The target is a protein containing a pyridoxamine 5'-phosphate oxidase N-terminal domain. Its site spans helices, strands and loops, and the binder is a nanobody.

Target sequence: MNYEEALPFLRKNHKGVVSTTRPDGSTHSSIVVCGIYREKPTFVSVYPKSQKIENLRRNPNCTLVSVTGDWRNYAVVEGTVLMTDYDSFDNESMRIKLREAYMSCSDTPHPNWEEYDKAMVQQKAVIVSIDPRRVYGLLR

Starting nanobody: QVQLVESGGGLVQPGGRLRLSCAASGFTSIIEFVQWYRQSPGTERELVAAIEIGDGRADYGDSVKGRFTISRDNAKTTVYLEMNSLKPEDTATYYCSALSQFNMYWGRGTQVTVSS

Folding the sequences together gives this model.
Amino acid sequence: MNYEEALPFLRKNHKGVVSTTRPDGSTHSSIVVCGIYREKPTFVSVYPKSQKIENLRRNPNCTLVSVTGDWRNYAVVEGTVLMTDYDSFDNESMRIKLREAYMSCSDTPHPNWEEYDKAMVQQKAVIVSIDPRRVYGLLR
Amino acid sequence: QVQLVESGGGLVQPGGRLRLSCAASGFTSIIEFVQWYRQSPGTERELVAAIEIGDGRADYGDSVKGRFTISRDNAKTTVYLEMNSLKPEDTATYYCSALSQFNMYWGRGTQVTVSS
């Protein structure tokens, strides 16, 4: 399976598990809401001091497992992350990007974009995109 | 309906202690983080403490480090803020906040007053 074959599934399935590497080399895993933003597997972290973000800043290697609730279909993406954050972009640029990322990871618009924008600035949210290196899984 | 209900606020003397509780109900998605904020009249909301629900990692604002402790009881969906060595400058409305997916939910707040 290559990325192009997995892309339609990754675009529509928003439930994933992200695995990152702790300083001691062990694996940390967490649930994420994911999608495809600017052609890359993407999730948003709403707390930049979360374990997964701290791990990824130290070691950008990441594994995303996107799996359906019935356990019948899954895709795994291994790669390195690119972070889009308030350290790199101003608030207005991030507001646009974070709304776009939301729409890429959700099937419906946010019910109140003004509240969303305020929360993302307050939380210093981070958009995490994966540059795919290896893709595998089972899509039926 | 999604609800966050704070309790445990009140009037206390300087040097005293209080324990705030935040009970979450009605959530259909995983709660990733719970945070405590506070706000005094004429100021912006200040992050007091945060806890990552899955692994229990906690973080604190500089003004409360060593005096406040955030903890969780995941079995009962309750988060606590233990406040020790309270000072008049800790007087504020304290808000519980939950982060679930892309959404931020707020409780209505509980008043803490530290009277000299």

All structures and outcomes here are computed predictions, not measurements. Residues are numbered sequentially along each chain, not by an antibody scheme.

In the starting model, the binder's CDR1 and CDR2 loops surround target Tyr47, while binder Arg57 and Asp59 form salt bridges with target Glu54 and Lys49. CDR3 reaches across target Val33, Val46, Tyr102 and Gln123.

## Ala50→Gly

The CDR2 mutant Ala50→Gly scores below the starting design. Alanine's methyl group rests against target Tyr47, which glycine scarcely reaches, and binder Asp59 loses its hydrogen bond to that tyrosine. Even a methyl group seems to give the ring useful cover.

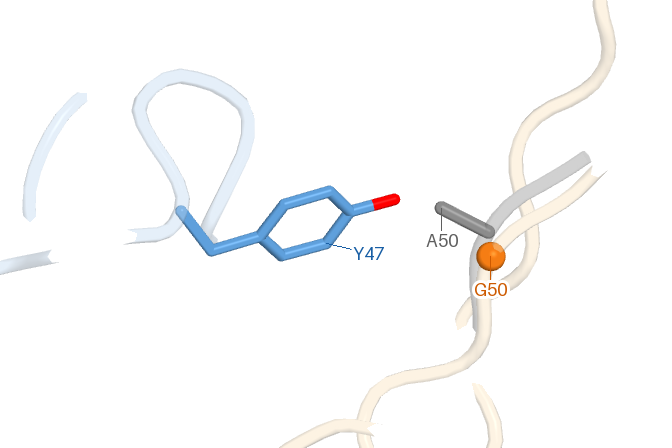
Ala50→Gly beside target Tyr47, with the old side chain gray, the new one orange and the target's residues blue. Throughout, dashed lines are the polar contacts of just the one model drawn; only those that persist from model to model count as bonds in the text.

## Phe33→Val

With Phe33→Val in CDR1, the binder is predicted to bind far more tightly, and this becomes the best design so far. Phenylalanine touches target Tyr47 and Ser50, whereas valine keeps only Tyr47. Binder Glu52 now also lies against that tyrosine, although binder Asp59 loses its hydrogen bond to it. The smaller side chain may let its neighbours close around the ring.

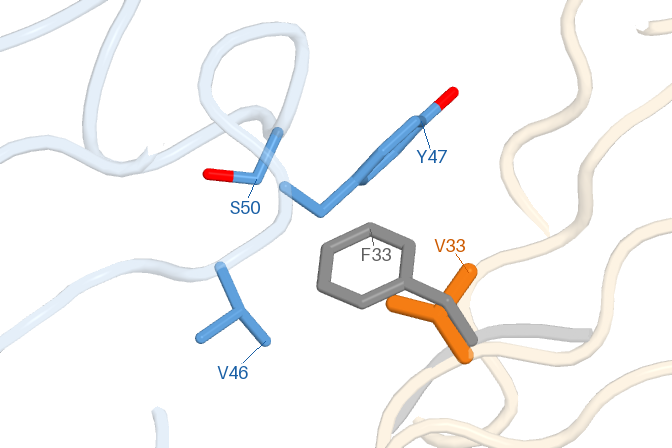
Phe33→Val with target Val46, Tyr47 and Ser50.

## Val33→His

Val33→His makes a far poorer predicted binder. Both side chains meet target Tyr47, so the contacts alone do not explain the loss. A larger, more polar ring plausibly suits this space less well than valine, which stays.

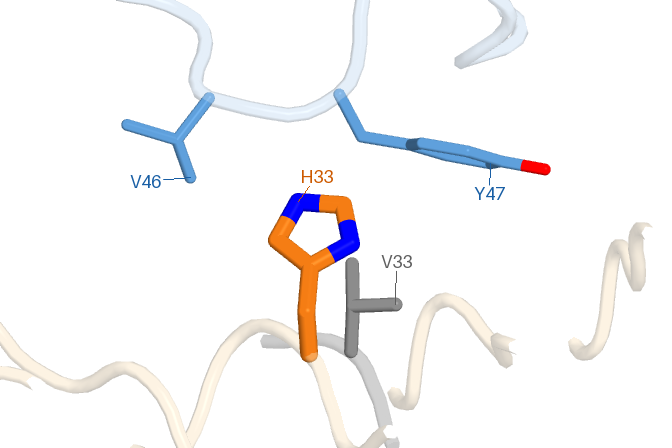
Val33→His near target Val46 and Tyr47.

## Leu99→Phe/Phe102→Gln

The CDR3 mutant Leu99→Phe/Phe102→Gln is inferior by the score and is set aside. Binder position 99 keeps target Val46 but exchanges Gln123 for Met120. Binder position 102 keeps target Tyr102 but exchanges Val44 and Cys105 for Val33. A polar amide may be a poor match for this largely nonpolar patch, though either replacement could be responsible.

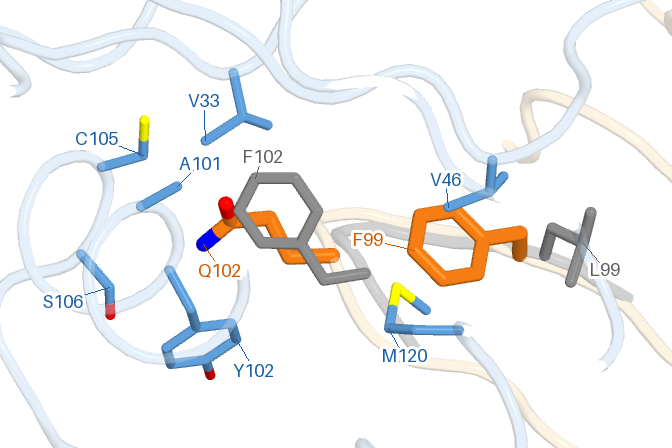
Leu99→Phe/Phe102→Gln among target Val33, Val46, Tyr102, Cys105 and Met120.

## Ile30→Val/Leu99→Arg

Ile30→Val/Leu99→Arg scores far below the best design so far. Beforehand, binder Ile30 touches target Ile31, and binder Leu99 touches target Val46 and Gln123. The mutant cannot be placed reliably on the target, so its contacts are unknown. Burying arginine's charge beside a valine could be costly, but this is conjecture.

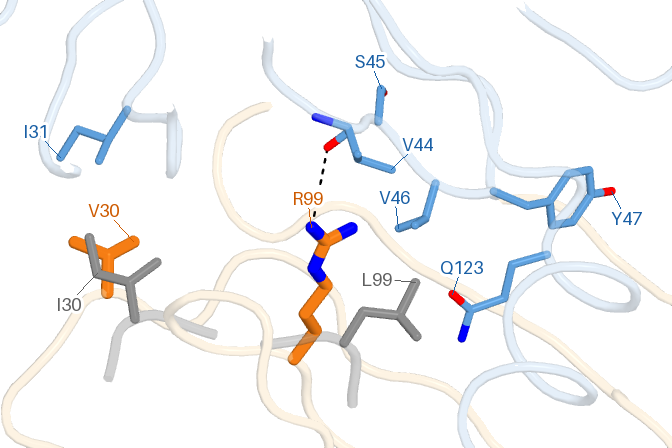
Ile30→Val/Leu99→Arg with target Ile31, Val46, Tyr47 and Gln123.

## Ser100→Asp

Ser100→Asp in CDR3 is expected to enhance affinity and is carried forward. Serine has no lasting contact with the target, and aspartate only grazes target Val46. The adjacent binder Leu99, however, gains contact with target Tyr47, suggesting an indirect benefit through the shape of the loop.

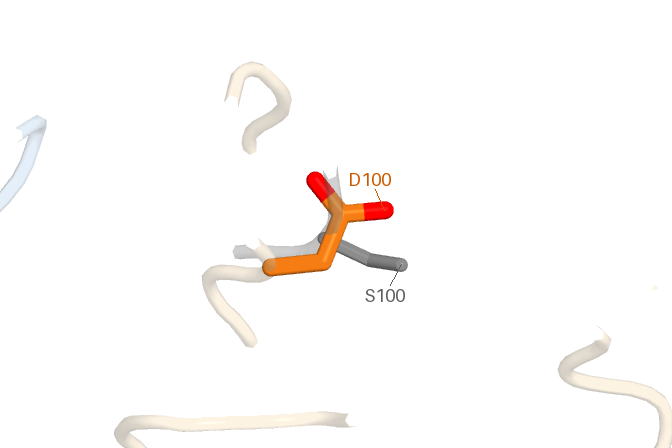
Ser100→Asp, with no target residue close enough to be drawn.

## Asn103→His/Met104→Asp

The CDR3 mutant Asn103→His/Met104→Asp is predicted to bind more weakly and is not kept. Histidine preserves the hydrogen bond to target His110 and also leans against it. Aspartate gives up methionine's contact with target Gln122 and forms a hydrogen bond to target Gln123, while binder Tyr37 loses its own bond to that residue. The exchange may not repay the cost of stripping water from a carboxylate, although neither replacement is tested alone.

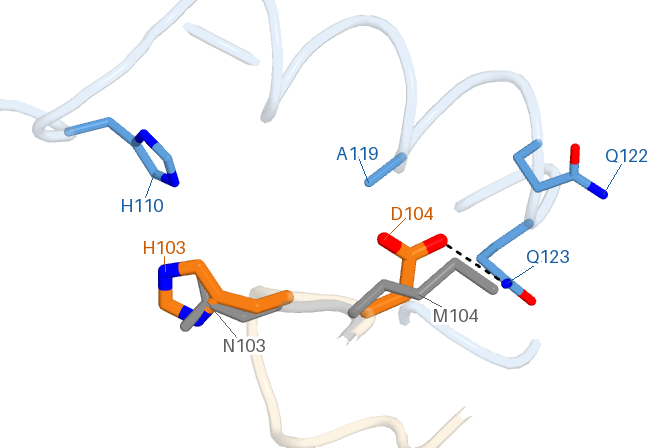
Asn103→His/Met104→Asp beside target His110, Ala119, Gln122 and Gln123.

## Val33→Leu/Glu52→Ile

By the score, Val33→Leu/Glu52→Ile is far inferior to the best design so far. Both new side chains still meet target Tyr47, but isoleucine cannot reproduce glutamate's hydrogen bond to the backbone of target Gln51. Binder Arg57 and Leu99 also lose close contact with target Gln51 and Tyr47, respectively. The missing bond, leucine's extra bulk or both may account for the decline.

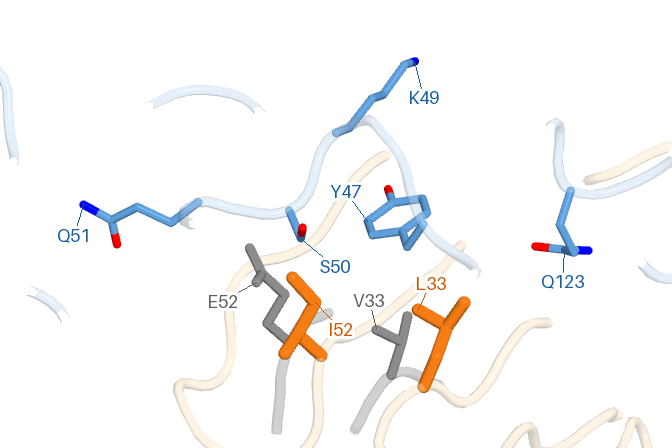
Val33→Leu/Glu52→Ile near target Tyr47, Ser50 and Gln51.

## Glu52→Trp

The single CDR2 replacement Glu52→Trp is expected to reduce affinity greatly, so glutamate stays. Tryptophan retains contact with target Tyr47 and Ser50 but loses the hydrogen bond to the backbone of target Gln51, and binder Arg57 loses its hold on Gln51 too. As in the isoleucine mutant, nonpolar surface appears to be no substitute for this polar network.

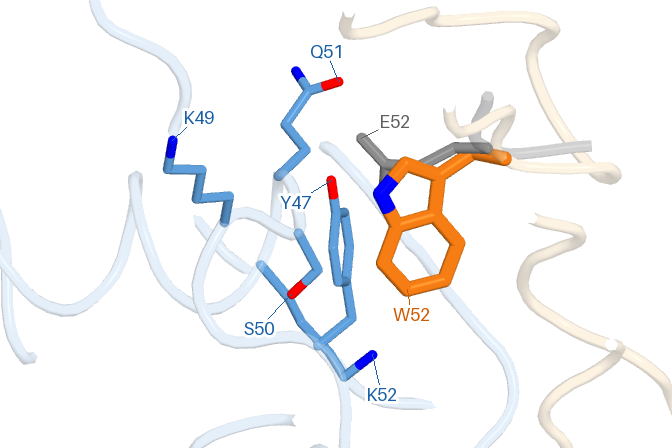
Glu52→Trp with target Tyr47, Lys49, Ser50, Gln51 and Lys52.

## Ala50→Lys

Ala50→Lys scores far below the best design so far. Lysine still lies against target Tyr47, but brings a positive charge close to target Lys49. Binder Gln35 loses its hydrogen bond to target Gln123, while binder Gln101 gains one to the backbone of target Val33. Repulsion and crowding probably outweigh that gain.

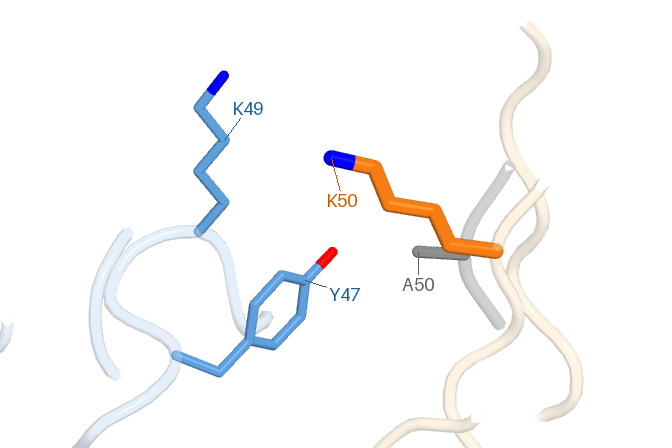
Ala50→Lys beside target Tyr47 and Lys49.

## Leu99→Gly/Met104→Leu

Leu99→Gly/Met104→Leu gives a better predicted binder, and both replacements are carried forward. Like methionine, binder Leu104 covers target Ala119, Gln122 and Gln123. Glycine surrenders contact with target Tyr47 and Gln123 and only brushes Val46, and binder Phe102 leaves target Val44. In return, binder Glu32 in CDR1 gains hydrogen bonds to target Ser45 and the backbone of Val46. Removing a side chain may make room for this glutamate, although the paired replacements cannot be credited separately.

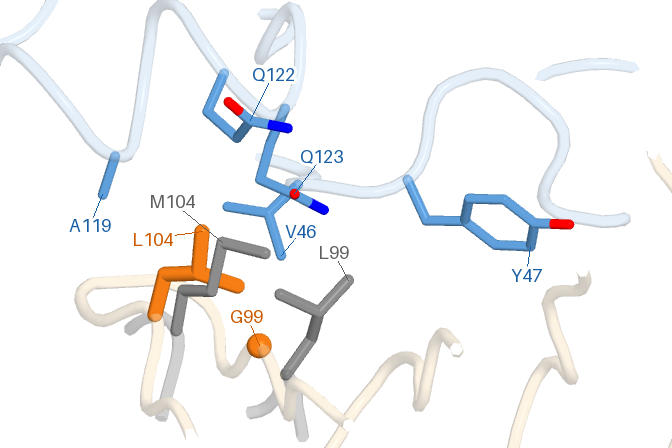
Leu99→Gly/Met104→Leu among target Val46, Tyr47, Ala119, Gln122 and Gln123.

## Ser29→Phe

Ser29→Phe in CDR1 scores about level with the best design so far and is not adopted. Serine makes no stable contact, and phenylalanine merely skims target Val33. The position seems too peripheral for the ring to matter.

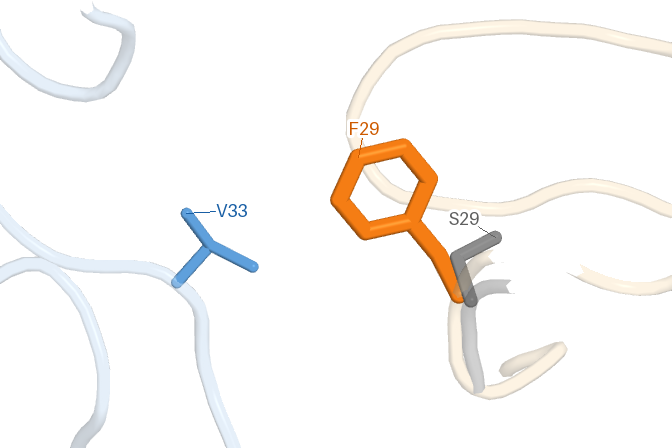
Ser29→Phe near target Val33.

## Val33→Thr

With Val33→Thr, the binder is predicted to bind more weakly, and valine remains. Threonine still touches target Tyr47, but binder Gln35 loses its hydrogen bond to target Gln123. Because threonine has nearly valine's shape, with a hydroxyl in place of a methyl, the result suggests that nonpolar character matters here as well as size.

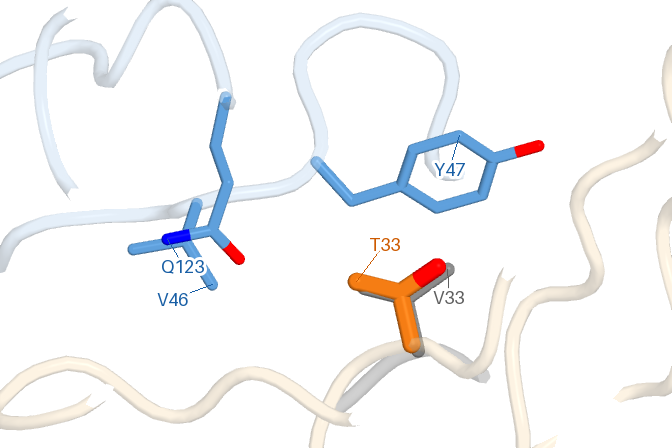
Val33→Thr with target Val46, Tyr47 and Gln123.

## Glu32→Met/Gly99→Tyr

Glu32→Met/Gly99→Tyr is a far poorer predicted binder and is discarded. Glutamate hydrogen-bonds to target Ser45 and the backbone of Val46 and forms a salt bridge with target Lys52. Methionine loses all of these and touches target Ile31 instead. Tyrosine settles against target Val46, perhaps refilling the space that glycine opens. The lost polar network is a likely cause, but its effect is not isolated.

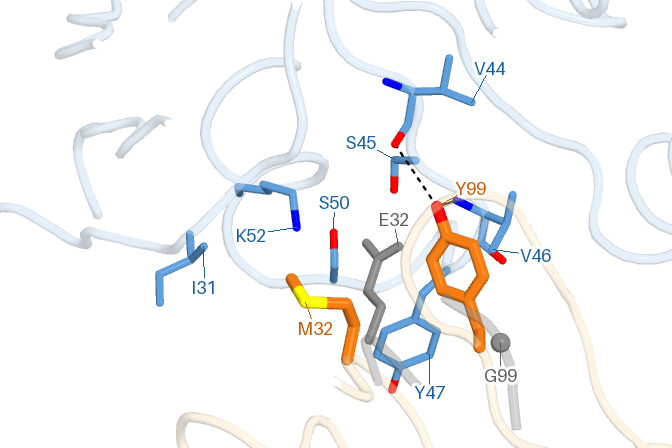
Glu32→Met/Gly99→Tyr among target Ile31, Ser45, Val46, Tyr47 and Lys52.

## Phe102→Tyr

Phe102→Tyr leaves predicted affinity essentially unchanged, and phenylalanine is retained. The new residue keeps contact with target Tyr102, loses target Val33 and Cys105, and bonds through its backbone to target His110. Binder Gln35, Tyr37 and Gln101 lose hydrogen bonds to the target. The contacts do not readily explain why these losses are tolerated.

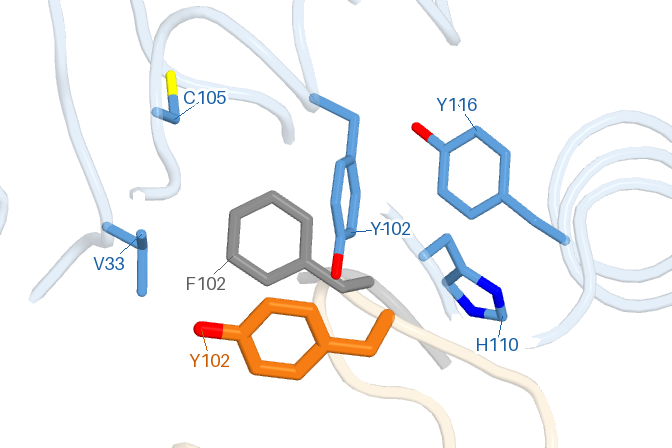
Phe102→Tyr beside target Val33, Tyr102, Cys105 and His110.

## Leu104→Ile

Leu104→Ile is about equal by the score, so leucine stays. Isoleucine keeps target Ala119 and Gln123 and trades Gln122 for Val46. This surface appears to accept either branched nonpolar side chain.

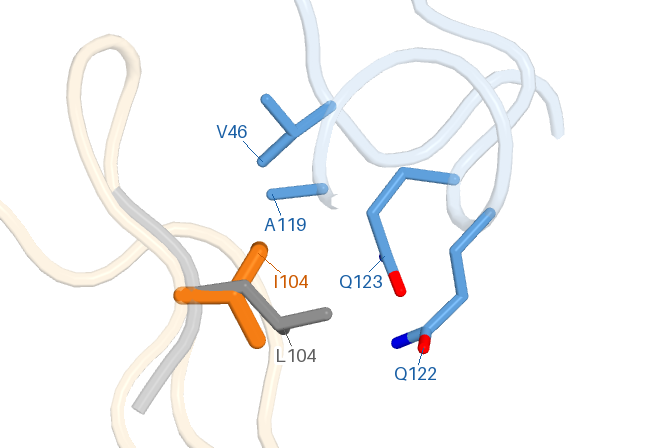
Leu104→Ile with target Val46, Ala119, Gln122 and Gln123.

## The final design

The best design overall carries Phe33→Val/Leu99→Gly/Ser100→Asp/Met104→Leu. It scores far above the starting nanobody, and its interface is predicted with confidence.

Final sequence: QVQLVESGGGLVQPGGRLRLSCAASGFTSIIEVVQWYRQSPGTERELVAAIEIGDGRADYGDSVKGRFTISRDNAKTTVYLEMNSLKPEDTATYYCSAGDQFNLYWGRGTQVTVSS

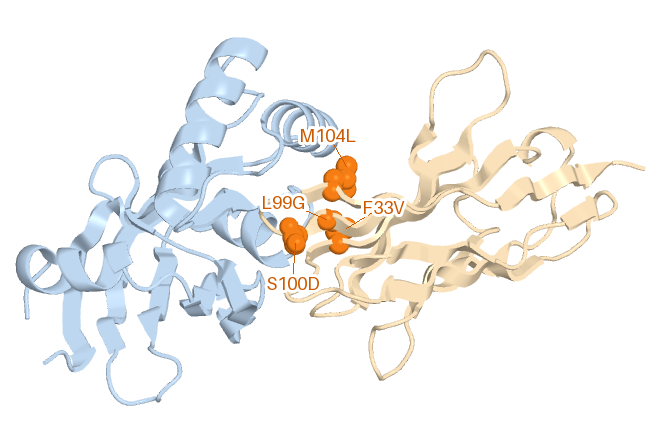
The final complex, with the target pale blue, the binder pale orange and the side chains that differ from the start as orange spheres.

## What the target wants

Around target Tyr47, the predictions favor small nonpolar side chains: valine at binder position 33 and alanine at 50. Nearby they favor glutamates at binder positions 32 and 52, which bond to the target's backbone, although the evidence for position 32 comes from paired replacements. Binder Arg57 and Asp59 supply salt bridges but are never varied.

In CDR3, the favored binder combines Gly99 and Asp100 with an aromatic residue at 102, facing target Tyr102, and leucine or isoleucine at 104, against the helix bearing target Ala119 and Gln123.

On the binder, the predictions argue against a ring or polar group at 33, glycine or lysine at 50, and a bulky nonpolar residue at 52. Less certainly, they disfavor large side chains at 99, glutamine at 102 and aspartate at 104.